Designing a minibinder against a wheat DUF1618 protein

The site poses a problem of mixed chemistry. Its strands and loops present aliphatic and aromatic side chains alongside acidic ones, so a binder has to cover oily surface without stranding charges away from water. The target is a DUF1618 domain-containing protein from Triticum (the sequence may be a single domain of it), and the binder is a 66-residue minibinder that meets it with two helices.

Target sequence: MHLGHEVLDFGGRLWWVDVSWGAVCVDPFSDRPELCPVELPPDSMLPNQQGETEMEQLVQRRHMGVSAGRLRYAEVDPLHIRSFVLDNHQSGRWTLEHQVSVPDLWRNGGNAKATPSIAAIDPLNADALHLSVDQIHVSLDMRKRMIEGSVILDASQLGSGKNKTLDTAKNKTLADVLVRSDKQQAK

Starting binder: MKKEDTEEEKKEFFRERMEKMIEEIQGIYAEALEEYEEKDEDEDPEEYEKKFKRMLLEKGKEALRR

Modelled complex:
């Protein structure tokens, strides 16, 4: 993977994202474009010592995107979901906005052990993070720490585009959403 | 120094990834500039800039899939 993991248009600049270390931003209309690196938060910069397997996991568990007019970065590990906002590209400093306990999201669902993947940061709602868990696409409200929507991803439709069957879930955990989806599939 | 060697290896790994990304971005810029000049775009400056940015975004997204 030579170019990184995302290309963004933000703040009059293009941002070329590599979730292992950060991004390079550039003003594409400058006479002499300067490529300006911006590093991830210090605790997020991990060496990739095992090659492509660890990188594939990072790509699933890290995401940078534009949300509510700001550049934001989100990450997931087995214990936490964290999101950050970039103060400005000149400082390169990130401010932690949300920290959500993954075990708390599972509190009513028993022994689920899958670490969620990040599908997207919501472009309009800075509190919303779209996750993928066991082929189920859910929307997490990071401020409320509640799942607010779900859709079952069919393997034949994973690459086909938008999920228009997204339901609004109210005051739910990941476990509640996953159990309900299983019951509907069984029928 | 063993700890310093580990931190030096960590810094070098990130620098290598960043430098490779910068090289690829420069290559994409060169490709976009070459296409832009060949088409002789003498339209409005705002239309030129929008088309160039879209070309860069499209080339960047295509490169991510390689």
């Amino acid at each position: 993977m030579h170019l990184g993991h995302e290309v963004l248009d933000f703040g009059g600049r293009l941002w070329w994202v590599d979730v292992s270390w950060g991004a390079v931003c550039v003003d594409p209309f400058s006479d002499r474009p300067e490529l300006c690196p911006v590093e991830l938060p210090p605790d997020s910069m991990l060496p990739n010592q095992q090659g492509e397997t660890e990188m594939e996991q990072l790509v699933q568990r890290r995401h940078m995107g534009v949300s509510a007019g700001r550049l934001r970065y989100a990450e997931v590990d087995p214990l936490h979901i964290r999101s950050f906002v970039l103060d400005n590209h000149q400082s390169g400093r990130w401010t932690l906005e949300h920290q959500v306990s993954v075990p708390d999201l599972w509190r009513n669902g028993g022994n689920a052990k899958a670490t969620p993947s990040i599908a997207a940061i919501d472009p309009l709602n800075a509190d919303a993070l779209h996750l993928s868990v066991d082929q189920i696409h859910v929307s997490l409200d990071m401020r409320k720490r509640m799942i607010e929507g779900s859709v079952i991803l069919d393997a034949s439709q994973l690459g086909s585009g938008k999920n228009k069957t997204l339901d609004t879930a109210k005051n739910k955990t990941l476990a509640d959403v996953l159990v309900r989806s299983d019951k509907q599939q069984a029928k | 120094m063993k700890k310093e060697d580990t931190e030096e290896e960590k810094k070098e790994f990130f620098r290598e990834r960043m430098e490779k990304m910068i090289e690829e971005i420069q290559g994409i810029y060169a490709e976009a500039l070459e296409e832009y000049e060949e088409k002789d775009e003498d339209e409005d400056p705002e239309e030129y800039e929008k088309k160039f940015k879209r070309m860069l975004l499209e080339k960047g997204k295509e490169a991510l899939r390689r």

All structures and binding outcomes here are computed predictions, and none comes from an experiment. Each step applies changes to the incumbent, meaning the best design so far, and is compared with it.

Step 1. Q: What happens with I25->F in helix 1 and L56->D in helix 2? A: The pair is predicted to destabilize the complex severely, and the incumbent stays. Binder I25 normally packs against target W16, V24 and L35, and binder L56 against target L14. The variant cannot be placed reliably. A rigid ring may crowd the first spot, and a carboxylate may be costly to bury at the second, but the two effects are not separated.

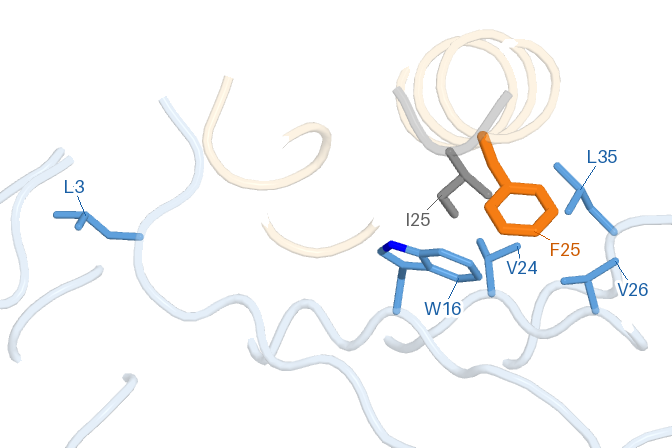
I25->F is shown near target W16, V24 and L35, with the old side chain gray, the new one orange and target residues blue. Here and below, any dashes link polar atoms that lie close in one sampled model; the description keeps to bonds found in a majority of the models.

Step 2. Q: How does the binder fare with M21->R, L56->R, L57->A and A63->V? A: The predicted loss is large, so all four are dropped. Binder M21, in helix 1, lies among target L3, W16, W21 and V24, while helix 2 residues L56, L57 and A63 together cover target L14, V7 and L3. No dependable pose emerges. Putting charges on this oily surface while trimming a leucine is a plausible cause.

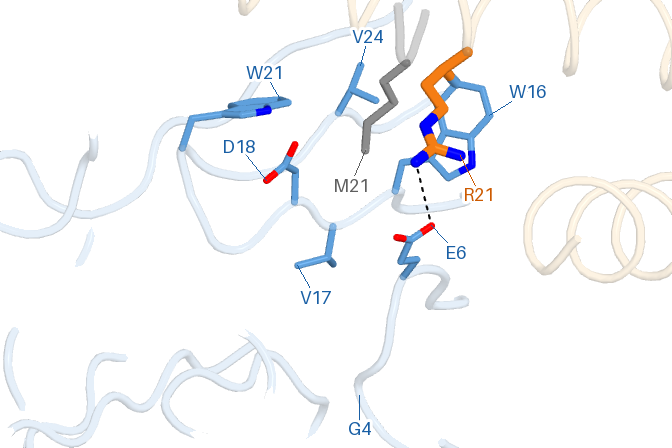
M21->R is shown with target W16, D18, W21 and V24.

Step 3. Q: What does F14->L do alone in helix 1? A: The predicted effect is neutral, and the incumbent stands. Leucine keeps the phenylalanine's packing on target W21 and M45 but loses target L46. Nearby, binder R17 picks up target W21. An aromatic ring therefore seems optional here.

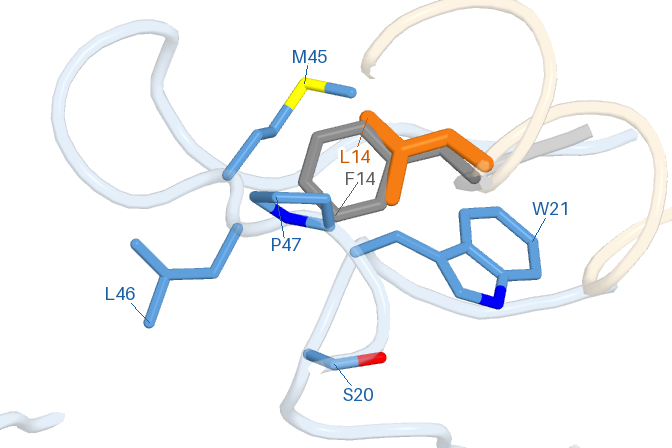
F14->L is shown with target W21, M45 and L46.

Step 4. Q: What follows from M18->Q and I28->K, both in helix 1? A: Predicted stability barely moves, and neither is kept. Glutamine preserves methionine's packing on target W21 and P37 and adds a hydrogen bond to target E39. Binder I28 rests on target L3 and W16, whereas lysine only grazes L3. Both positions seem to tolerate polarity, although a gain and a loss could be cancelling.

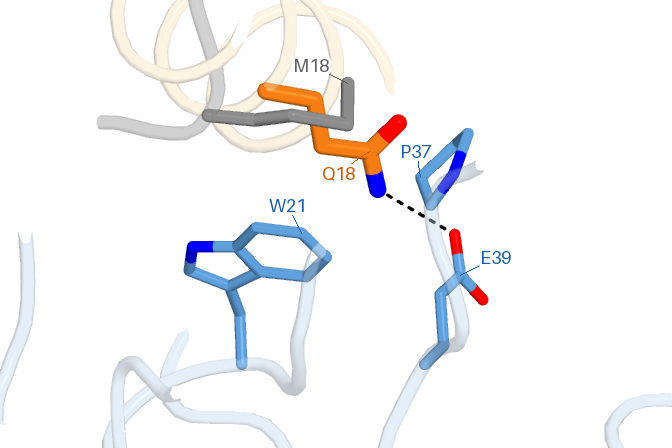
M18->Q is shown with target W21, P37 and E39.

Step 5. Q: What about F14->W in helix 1 with A63->S in helix 2? A: There is no appreciable predicted change, so the incumbent remains. Tryptophan still covers target W21 and M45, trading target L46 for E39. Serine gives up alanine's contact with target L3. Taken with step 3, this suggests that binder position 14 accepts hydrophobic side chains of quite different sizes.

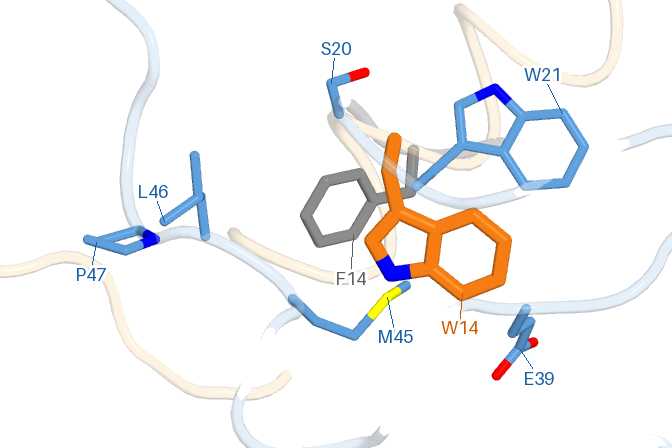
F14->W is shown with target W21, E39, M45 and L46.

Step 6. Q: How do R17->M in helix 1 and G60->I in helix 2 turn out? A: The predicted effect is strongly negative, and both are discarded. Binder R17 forms a salt bridge with target D18 and a hydrogen bond with target S20, which methionine cannot reproduce. Binder G60 skims target L3, V7 and W16, where a bulky branched side chain may not fit. Either could explain why the variant's placement is uncertain.

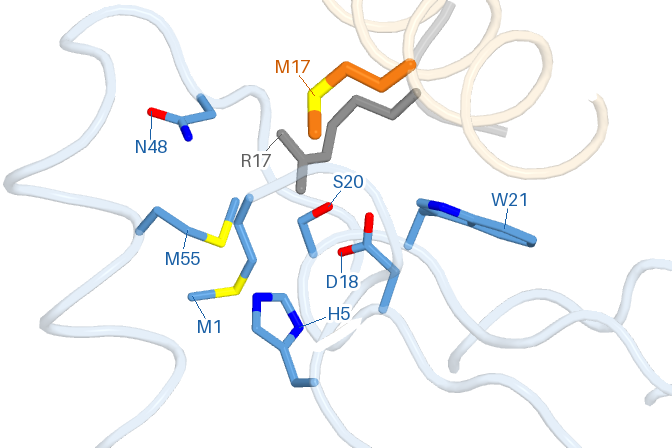
R17->M, laid onto the earlier design's pose, is shown with target D18 and S20.

Step 7. Q: What comes of M21->L in helix 1 and L57->M in helix 2? A: The pair is predicted to stabilize the complex and gives a new incumbent. Binder L21 keeps target W16 and V24 while shedding methionine's other contacts. Binder M57 retains target V7 and L14 and extends to target L8 and D9. A compact side chain at one spot and a longer reach at the other may fit better, though neither is tested alone.

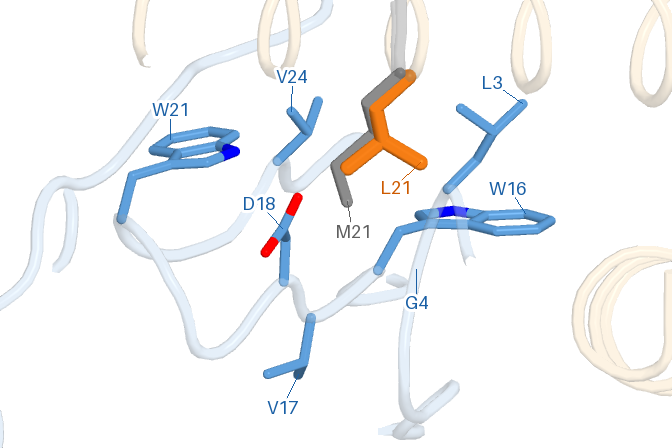
M21->L is shown with target L3, W16, W21 and V24.

Step 8. Q: What is the result of M18->F in helix 1 and R66->Q at the binder's C-terminus? A: A large predicted loss leaves the incumbent in place. Binder M18 lies against target W21 and P37, whereas binder R66 hardly reaches target M1. The variant has no trustworthy pose. Since flexible glutamine is tolerated at position 18, the stiff, wide ring is the likelier culprit, though this is unproven.

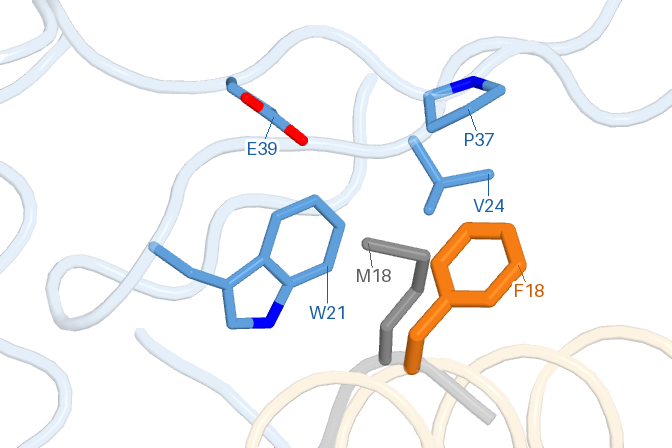
M18->F is shown with target W21, V24, P37 and E39.

Step 9. Q: Where do L21->A, I25->L, E49->K and R66->K leave the design? A: They come out about even in predicted stability and are not adopted. Alanine loses leucine's packing on target W16 and only brushes target W21 and V24. Binder L25 matches isoleucine's contacts, position 49 stays on target F29 despite its reversed charge, and K66 has no lasting contact. New packing, including binder I22 on target P37 and binder L56 on target W16, may offset the smaller residue at 21.

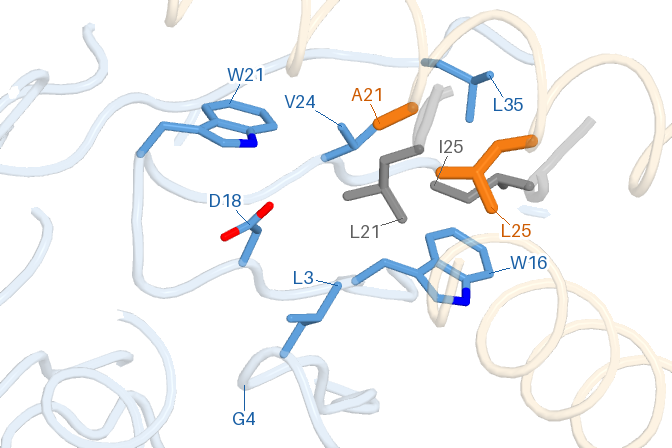
I25->L and L21->A are shown with target W16, W21, V24 and L35.

Step 10. Q: How do K11->L and Y29->F, both in helix 1, compare with the incumbent? A: They bring a predicted gain and are carried forward. Leucine packs on target L46, where lysine makes no stable contact. Phenylalanine gives up tyrosine's hydrogen bond to the backbone of target P28 and its packing on target P33, but keeps packing on P28 and adds target V26. Better nonpolar coverage may outweigh the lost bond, though the credit cannot be divided.

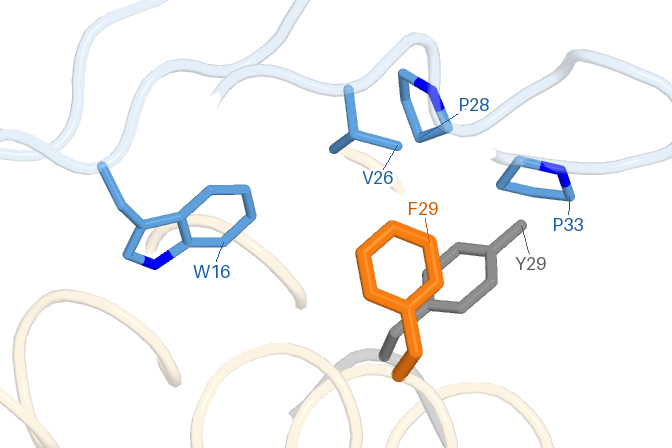
Y29->F is shown with target V26, P28 and P33.

Step 11. Q: What do D5->A, I25->M, I28->V and E49->V do together? A: They are predicted to destabilize the complex greatly and are rejected. Binder D5, in the N-terminal loop, hydrogen-bonds with target N48, Q49 and Q50, and alanine removes its polar side chain. Methionine reshapes the packing on target W16, V24 and L35, while the valines alter a faint contact with target W16 and packing on target F29. With the pose unresolved, no single cause can be named.

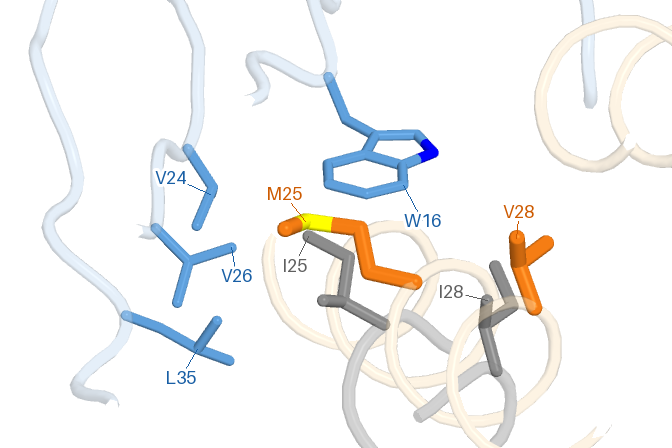
I25->M and I28->V are shown with target W16, V24 and L35.

Step 12. Q: What is the effect of K61->N alone in helix 2? A: The predicted effect is positive, and this variant becomes the incumbent. Like lysine, asparagine packs on target V7, but it also hydrogen-bonds to that residue's backbone. Binder L64 gains target L3 as well. The short amide probably helps by satisfying an exposed backbone group on the strand.

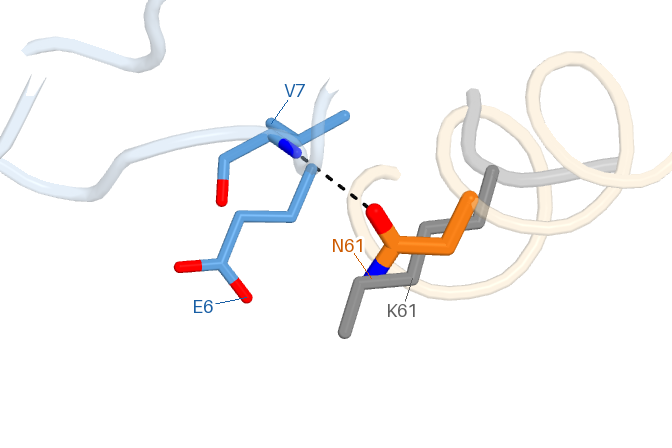
K61->N is shown with target E6 and V7.

Step 13. Q: How does helix 2 respond to E49->H and K53->E? A: The predicted loss is severe, and the incumbent holds. Binder E49 packs on target F29, while binder K53 lies across target L14 and F29 and forms a salt bridge with target D9. The variant cannot be positioned with confidence. Glutamate at 53 would turn attraction to D9 into repulsion, a likely cause, although histidine may contribute.

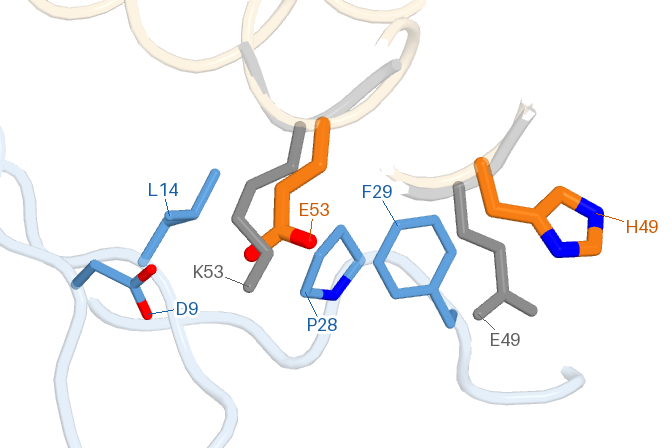
K53->E and E49->H, laid onto the earlier design's pose, are shown with target D9, L14 and F29.

Step 14. Q: What results from Q26->R in helix 1 with L56->I, G60->S and N61->R in helix 2? A: The set yields a predicted gain and replaces the incumbent. Binder I56 adds target W16 to leucine's contact with target L14. Where glycine only skims the surface, binder S60 packs on target V7 and hydrogen-bonds to target W16. Binder R26 loosens glutamine's contact with target L35, and R61 keeps target V7 but loses the backbone bond. Closer engagement of W16 may more than repay these losses, though no change is isolated.

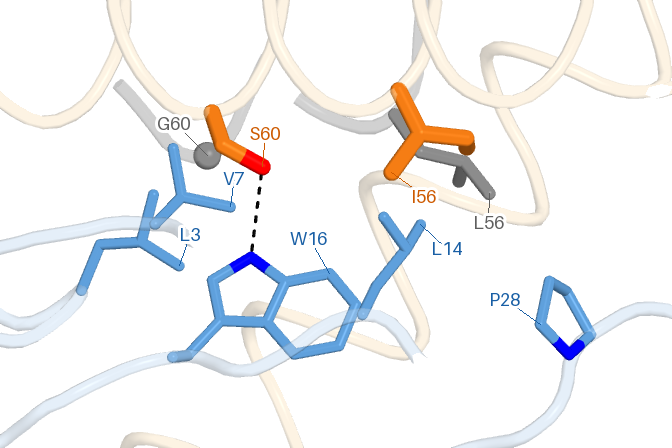
L56->I and G60->S are shown with target V7, L14 and W16.

Step 15. Q: What do K10->R and M18->K do in helix 1? A: The predicted effect is negligible, and neither is retained. Arginine extends lysine's packing on target L46 to P47. Binder K18 keeps target W21 and P37 and forms a salt bridge with target E39, while binder F14 loses target L46. As in step 4, a polar link to E39 comes with no net benefit, perhaps because water competes for it.

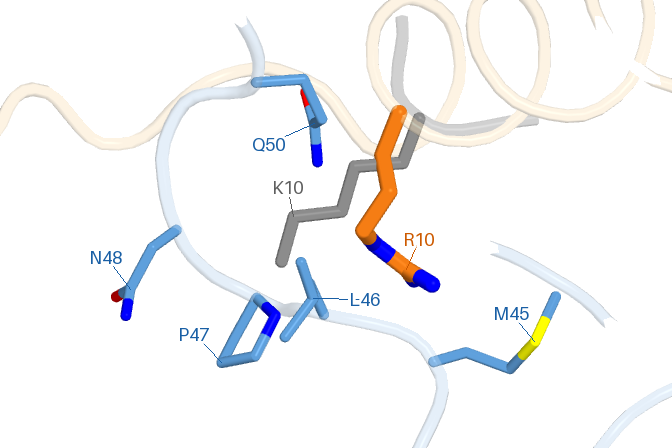
K10->R is shown with target M45, L46 and P47.

The best design overall comes from step 14. It carries K11->L, M21->L, Q26->R, Y29->F, L56->I, L57->M, G60->S and K61->R. Its interface is modelled with confidence, and its predicted binding is far better than that of the start.

Final binder: MKKEDTEEEKLEFFRERMEKLIEEIRGIFAEALEEYEEKDEDEDPEEYEKKFKRMIMEKSREALRR

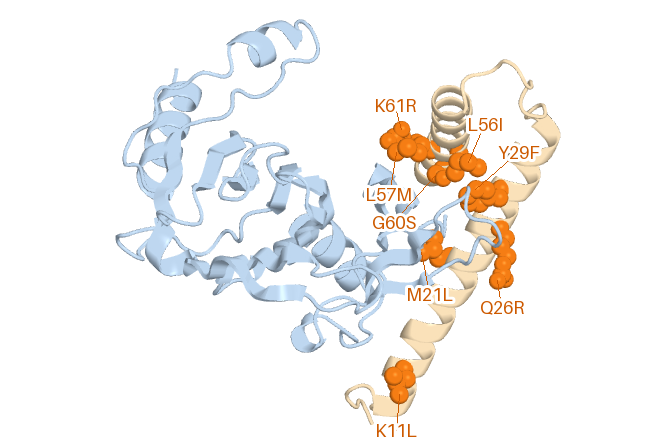
The whole final complex is shown with the target pale blue, the binder pale orange and side chains that differ from the start as orange spheres.

The predictions favor a nonpolar cover over target W16 and its neighbors L14, V24, V26 and L35. On the binder, that means leucine at 21, isoleucine or leucine at 25, phenylalanine at 29 and isoleucine at 56, with methionine at 57 reaching along target V7 to D9. Binder position 60 suits a small residue, such as serine that can bond to target W16. Position 14 takes varied hydrophobic side chains against target W21 and M45, and position 18 accepts long, flexible ones. At 61, asparagine helps by itself, although the best design has arginine.

The predictions also favor keeping binder R17 and K53 opposite target D18 and D9, and retaining binder D5 beside target Q49. They argue against charges at binder positions 21 and 56, an acid at 53, phenylalanine at 18 or 25, methionine at 25 and bulk at 60. Each of these warnings is an inference from variants carrying several changes at once.